Client: How does a binder grip a mostly helical site where lysine, arginine and glutamate lie alongside small glycine, alanine and proline residues? My target is a bacterial DUF4287 domain-containing protein.

Its sequence is: MPDASDRAATEKGAAVTTKPVKGPQSYFPSIEKTYGRPVEEWFKVIRSAPVKKHMEIVNWLKSEHGLGHGHANALVAYLREQDAK

My starting minibinder is: MTEEQREFLRFFDTFMEVIKEGRGRFEMRSGRIYDLDINDDETFGKLMYIVMHFVPPENPPPEPDIGTDSEHYDFIDRVLKAQKKRVLKEIASQ

Co-folded model of the target and the binder:
């Protein structure tokens, strides 16, 4: 009977904004919907990666976690830009 | 034309300069400055960040068939050309 808990657990967060979101963050709702976990969990995965260069991390996410190219790029691009601040 | 549209067209020109001359510099309206050198390992990631700033997720880039640096830049070229067509159409309807 997991259906009720799935329905009760969703639909919060950034989708409430009325302004267009730009940059990699604009991909986050699609990422969370597609893979069923918050982007914050993906950031933890990226920080644990055994590689450090942007495209190495993207390729690792695609091969080890099944992410699409655009989704992986958005997560990595966002996290690296935040760290460069 | 909006400031956002003007900013994108400047980025489009900067990308073409990077391809043609190997280097370019782009300043976002936020003030963030990107030095873009085709020989710098970080340039592709910088370009992808800027592309995602201008290309909304409802128009996702096609999956790249990427194996070389040239193919990575060909991917960005296709995405930006498609976005330029959209921006020019928007300007024409203003």
């Amino acid at each position: 009977m997991p259906d009720a808990s799935d329905r009760a657990a969703t639909e919060k967060g950034a989708a409430v904004t009325t302004k267009p979101v730009k940059g990699p963050q604009s991909y986050f709702p699609s990422i969370e919907k597609t893979y069923g976990r918050p982007v914050e969990e993906w950031f933890k995965v990226i920080r644990s990666a055994p590689v450090k260069k942007h495209m190495e991390i993207v390729n690792w996410l695609k091969s080890e976690h099944g992410l699409g190219h655009g989704h992986a790029n958005a997560l990595v691009a966002y996290l690296r830009e935040q760290d460069a601040k | 034309m909006t400031e956002e549209q003007r900013e994108f067209l400047r980025f489009f020109d900067t990308f073409m300069e990077v391809i043609k001359e190997g280097r370019g510099r782009f300043e976002m309206r936020s003030g963030r400055i990107y030095d873009l050198d085709i020989n710098d390992d970080e340039t592709f990631g910088k370009l992808m960040y800027i592309v995602m700033h201008f290309v909304p997720p409802e128009n996702p880039p096609p999956e790249p068939d990427i194996g070389t640096d040239s193919e990575h830049y060909d991917f960005i070229d296709r995405v930006l050309k498609a976005q330029k067509k959209r921006v020019l159409k928007e300007i024409a309807s203003q």

Consultant: It has to match both charge and shape, without burying polar groups that lack partners. Every structure here, and every verdict on whether a mutation helps, harms or leaves binding alone, is computed rather than measured.

Client: Take the starting binder as the working design. Does proline in place of its Gly67 impair binding?

Consultant: No, predicted binding is left intact. Neither residue makes a lasting contact with the target from this loop, and with nothing gained, glycine stays.

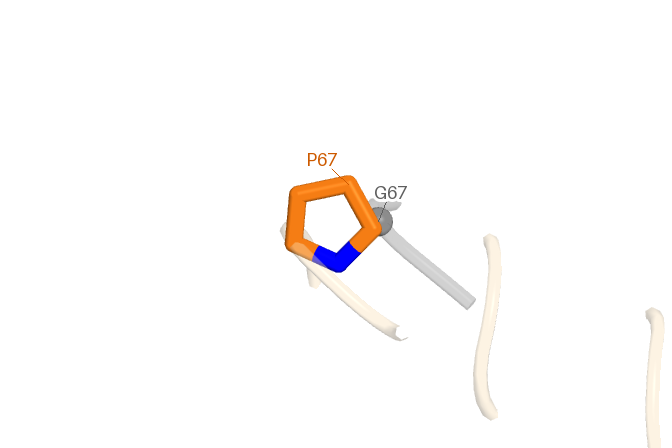
Proline in place of binder Gly67, with the old residue gray and the new orange; target residues, blue in close-ups, are too distant to appear. Only one of the repeated predictions is pictured each time, with dashes for its possible hydrogen bonds; the description keeps to bonds found in a majority of the models.

Client: How's binding affected by histidine in place of Met52?

Consultant: Very negatively, in the prediction. Met52, in the binder's second helix, nestles against the target's Gly23, Pro24, Asn73 and Ala74 and shares a backbone hydrogen bond with Gly23. The mutant has no reliable docking, perhaps because a rigid, polar ring fits poorly where a flexible, greasy chain lies.

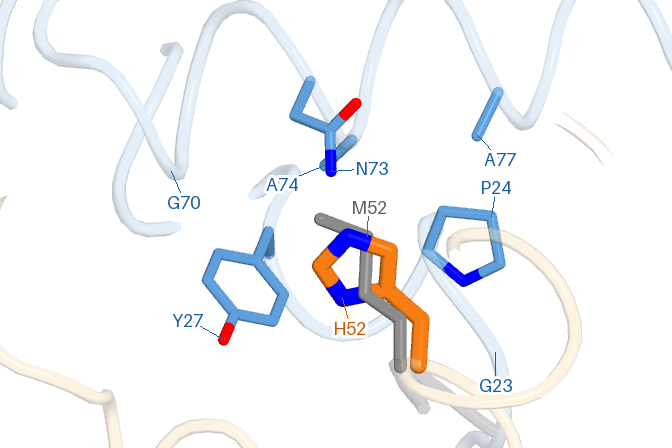
Histidine in place of binder Met52, with target Gly23, Pro24, Asn73 and Ala74.

Client: Does the mutant with glutamine in place of Glu4 bind more tightly than the working design?

Consultant: No, it is predicted to bind less tightly. Glu4, in the binder's first helix, forms a salt bridge with target Lys22. The mutant's placement is uncertain, but glutamine is similar in size and neutral, so the charge probably matters.

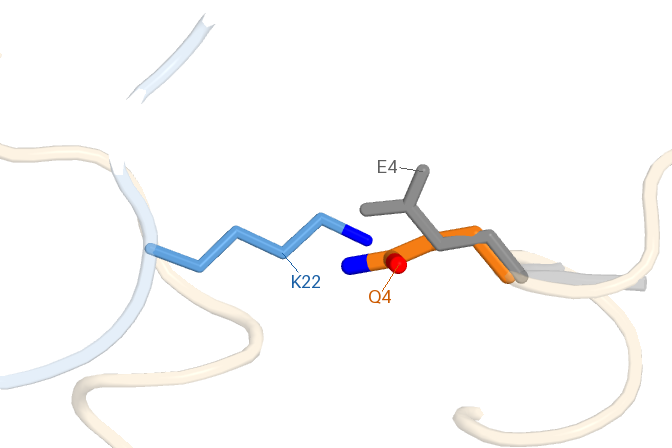
Glutamine in place of binder Glu4, overlaid on the earlier pose, with target Lys22.

Client: Does arginine in place of Glu63 impair binding?

Consultant: Yes, predicted binding is severely impaired. This loop glutamate rests on target His69 and hydrogen-bonds to its backbone. No dependable arrangement emerges with arginine. Target His69 begins a helix, where exposed backbone NH groups would plausibly disfavor a positive neighbor.

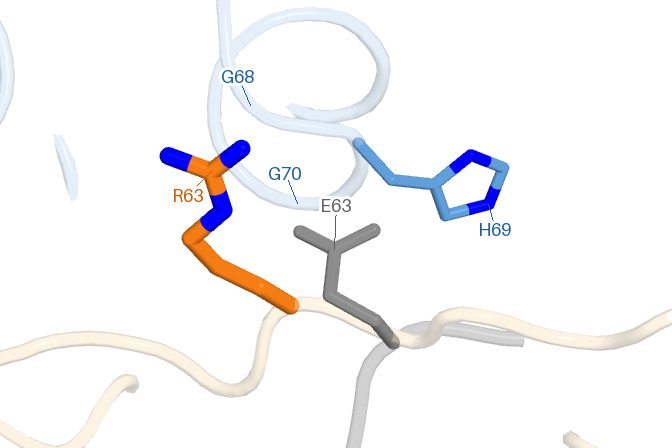
Arginine in place of binder Glu63, overlaid on the earlier pose, with target Gly68, His69 and Gly70.

Client: How's binding affected by lysine in place of Glu63?

Consultant: Negatively, though the predicted loss is smaller than with arginine. The complex is again uncertain. Lysine is also positive and cannot accept a hydrogen bond from target His69, which fits the same explanation.

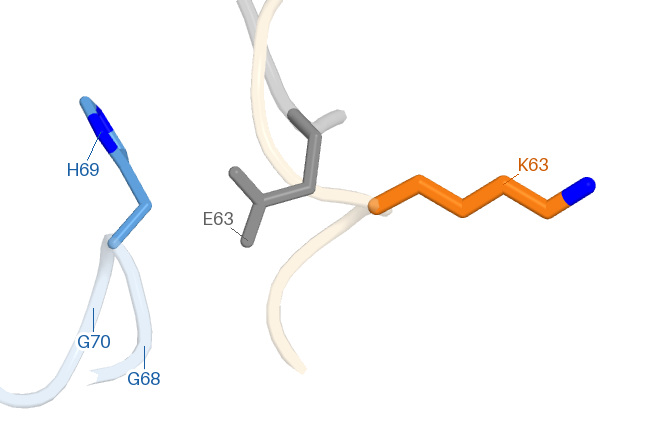
Lysine in place of binder Glu63, with target Gly68, His69 and Gly70.

Client: With tyrosine in place of Arg32, does the binder hold on more tightly?

Consultant: No, less tightly, by the prediction. Arg32 reaches from the binder's second strand to form a salt bridge with target Glu81. The mutant cannot be placed with confidence, and losing that charge pair is a likely cause.

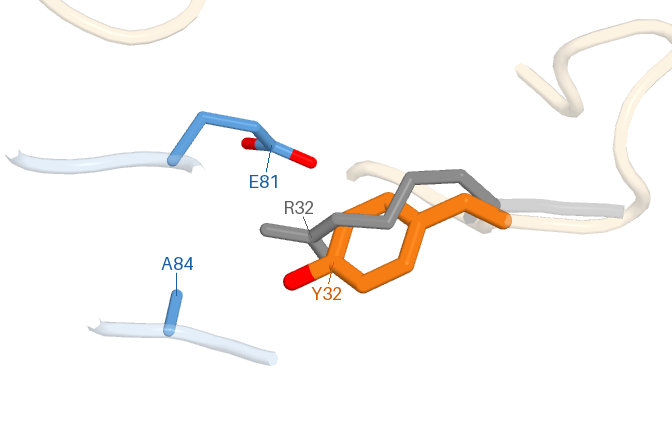
Tyrosine in place of binder Arg32, overlaid on the earlier pose, with target Glu81 and Ala84.

Client: Does valine in place of Met52 impair binding?

Consultant: Yes, computed binding falls sharply, and no convincing complex emerges. Valine is hydrophobic but short and branched, and probably cannot span the target surface from Pro24 to Ala74 as methionine does. Together with histidine, it suggests that reach and shape matter here.

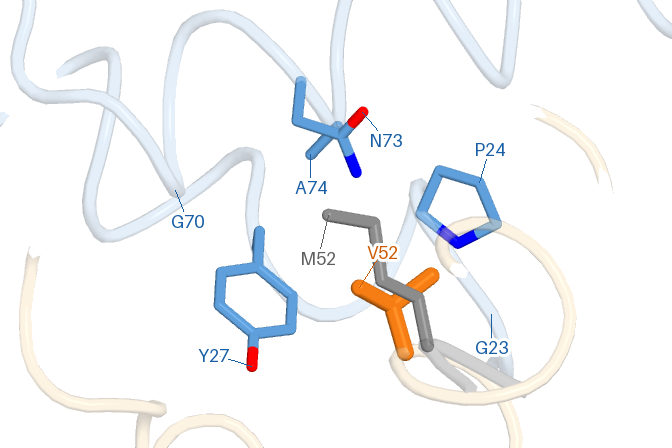
Valine in place of binder Met52, with target Gly23, Pro24, Asn73 and Ala74.

Client: How's binding affected by tyrosine in place of Ile66?

Consultant: It isn't, really, in the prediction. This loop isoleucine only grazes target His69, and tyrosine finds no regular partner, so little seems at stake. Isoleucine stays.

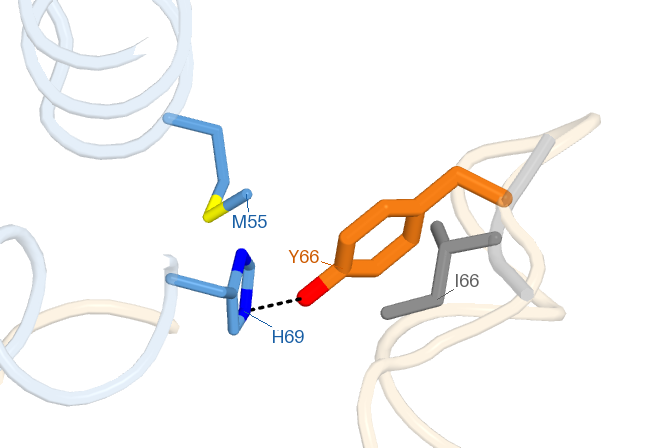
Tyrosine in place of binder Ile66, with target Met55 and His69.

Client: Does the mutant with histidine in place of Pro57 bind more tightly?

Consultant: No, about as tightly, as modelled. The loop proline lies against target Ser26 and Tyr27. Histidine keeps the Tyr27 contact, which may be enough. The working design is still the starting sequence.

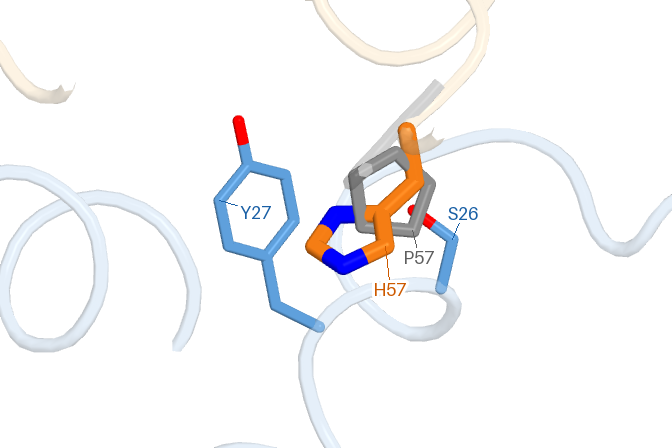
Histidine in place of binder Pro57, with target Ser26 and Tyr27.

Client: Does glutamine in place of Gly45 impair binding?

Consultant: Yes, a large loss is predicted. Gly45, in the binder's second helix, just brushes target His54. The mutant's position is unresolved, but a long side chain may prevent the helix from approaching closely. A residue with little contact can still matter by being small.

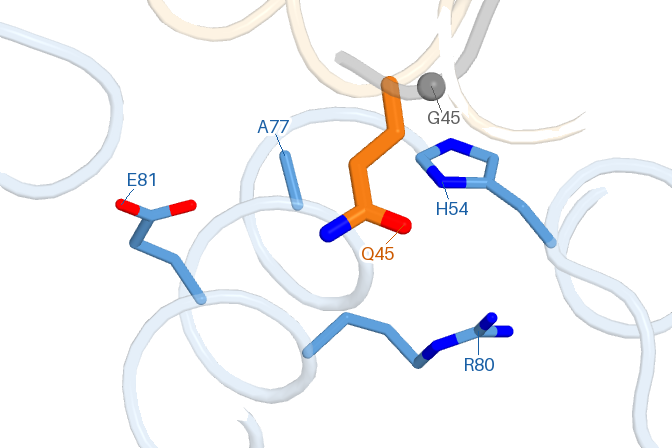
Glutamine in place of binder Gly45, with target His54, Ala77, Arg80 and Glu81.

Client: How's binding affected by methionine in place of Pro60?

Consultant: Positively, in the prediction, so Met60 enters the working design. Both residues only skim target Tyr27. Nearby, binder Glu63 gains a hydrogen bond to target His69, while binder Pro64 stops resting on that histidine. Removing a proline may let the loop settle differently.

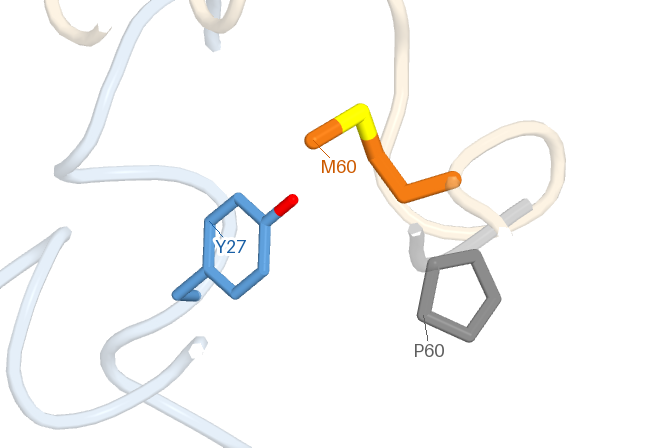
Methionine in place of binder Pro60, with target Tyr27.

Client: Does glutamate in place of Asp41 make this new working design bind more tightly?

Consultant: No, weaker binding is expected, and aspartate stays. From its loop, binder Asp41 lies against target Lys53 and forms a salt bridge with it. Glutamate instead ends up near the like-charged target Glu56. Binder Glu63 gains contact with target Gly70, but that apparently cannot offset a misplaced charge.

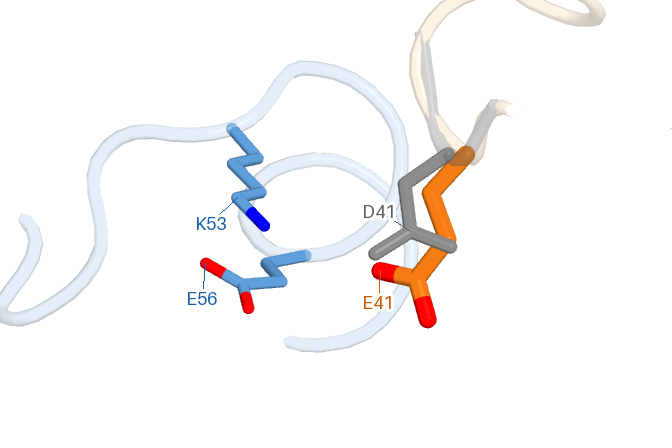
Glutamate in place of binder Asp41, with the old binder overlaid on the new pose, beside target Lys53 and Glu56.

Client: Does glutamate in place of Pro62 impair binding?

Consultant: No, it improves predicted binding, and Glu62 is carried forward with Met60. Neither residue at this loop position touches the target consistently, so the contacts don't explain the gain.

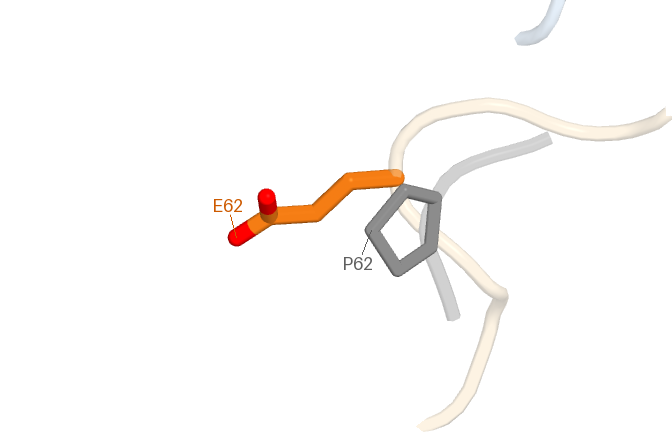
Glutamate in place of binder Pro62, with no target residue near enough to draw.

Client: How's binding affected by methionine in place of Phe44?

Consultant: Very positively: the predicted gain is large, and Met44 joins the working design. Both side chains press on target His54 and Met55 from the binder's second helix, and binder His72 now gains a hydrogen bond to target His69. A flexible chain may fit this surface better than a rigid ring, letting neighboring parts seat properly.

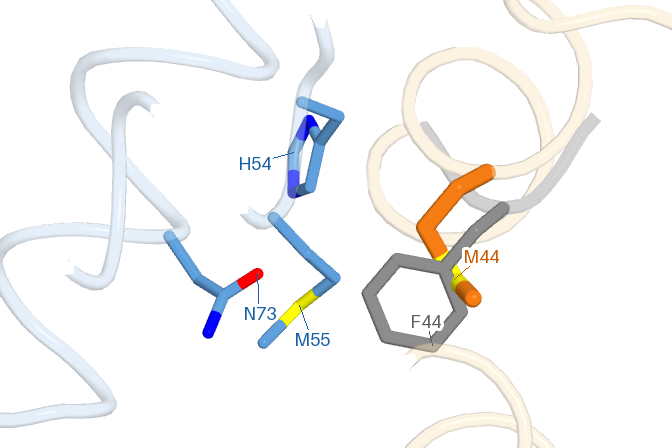
Methionine in place of binder Phe44, with target His54, Met55 and Asn73.

Client: Does the mutant with serine in place of Met48 bind more tightly than that?

Consultant: Yes, more tightly by the prediction, so Ser48 is kept too. One turn along the same helix, methionine leans on target His54 and Asn73, whereas serine hydrogen-bonds to Asn73. A small hydroxyl group seems to suit that amide better than hydrophobic bulk does.

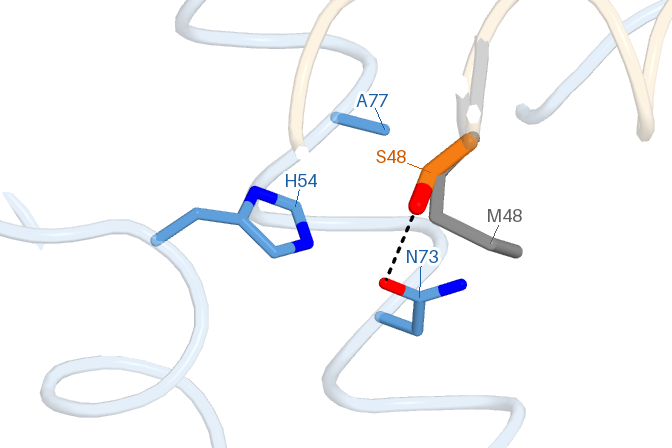
Serine in place of binder Met48, with target His54, Asn73 and Ala77.

Client: Does tyrosine in place of His53 impair binding?

Consultant: No, modelled binding is preserved. This second-helix histidine makes glancing contact with target Lys22 and Gly23. Tyrosine lies more fully against Lys22 without evident benefit, so histidine remains.

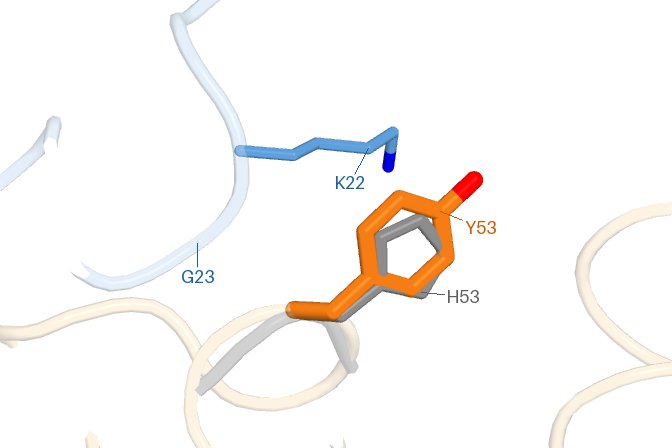
Tyrosine in place of binder His53, with target Lys22 and Gly23.

Client: How's binding affected by tyrosine in place of Glu63?

Consultant: Hardly at all, as computed, and glutamate stays. In the working design it touches target Gly68 and His69 and hydrogen-bonds to the backbone of His69 and Gly70. Tyrosine loses those bonds but lies against His69 and Gly70, which may compensate. So arginine and lysine perhaps suffer mainly from their positive charge, though they sit in an earlier design.

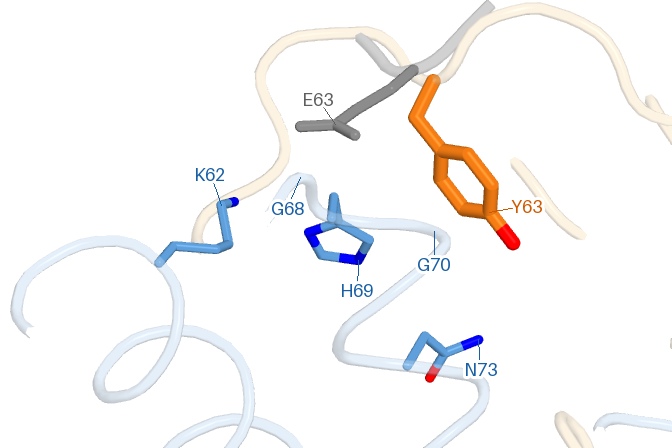
Tyrosine in place of binder Glu63, with target Gly68, His69 and Gly70.

Client: Does arginine in place of Tyr49 give tighter binding?

Consultant: No, predicted binding is weaker. Both residues reach from the second helix to target Pro24, Ala77 and Glu81. Arginine even adds a salt bridge with Glu81 and a hydrogen bond to the Ala77 backbone. However, binder Tyr34 loses its hydrogen bond and packing with target Glu81, so arginine may be displacing a useful partner.

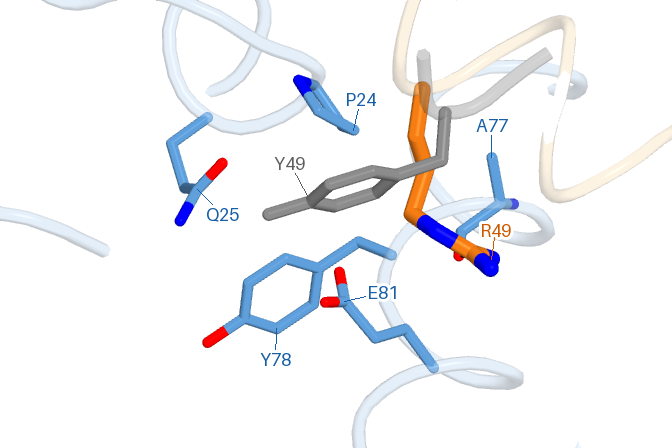
Arginine in place of binder Tyr49, with target Pro24, Ala77 and Glu81.

Client: Which design comes out best overall?

Consultant: The one carrying Met44, Ser48, Met60 and Glu62. It is predicted to bind far better than the start, with a confidently modelled interface.

Its sequence is: MTEEQREFLRFFDTFMEVIKEGRGRFEMRSGRIYDLDINDDETMGKLSYIVMHFVPPENMPEEPDIGTDSEHYDFIDRVLKAQKKRVLKEIASQ

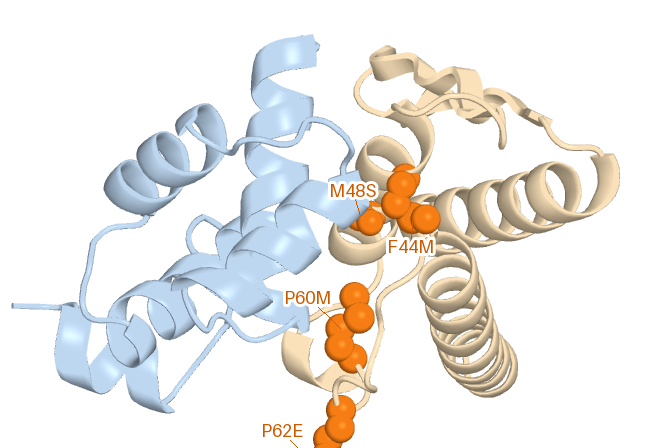
The whole final complex, with the target pale blue, the binder pale orange and the side chains that differ from the start as orange spheres.

Client: What does this target want from a binder?

Consultant: The predictions favor an interface built on the binder's second helix, with flexible methionines at 44 and 52, a small hydrogen-bonding residue at 48, tyrosine at 49 and glycine at 45. Around it they favor matched charges: binder Glu4, Arg32 and Asp41 against target Lys22, Glu81 and Lys53, respectively. The modelled complex also pairs binder Glu42 with target Arg80, and binder Tyr34 with target Glu81. In the binder's loop, they prefer methionine at 60 and glutamate at 62 to proline, and accept glutamate or tyrosine at 63.

They disfavor positive charge at binder position 63, histidine or valine at 52, glutamine's bulk at 45, neutral replacements at 4 and 32, and a longer acid at 41. They also warn against arginine at 49, where new bonds come at the expense of a neighbor's.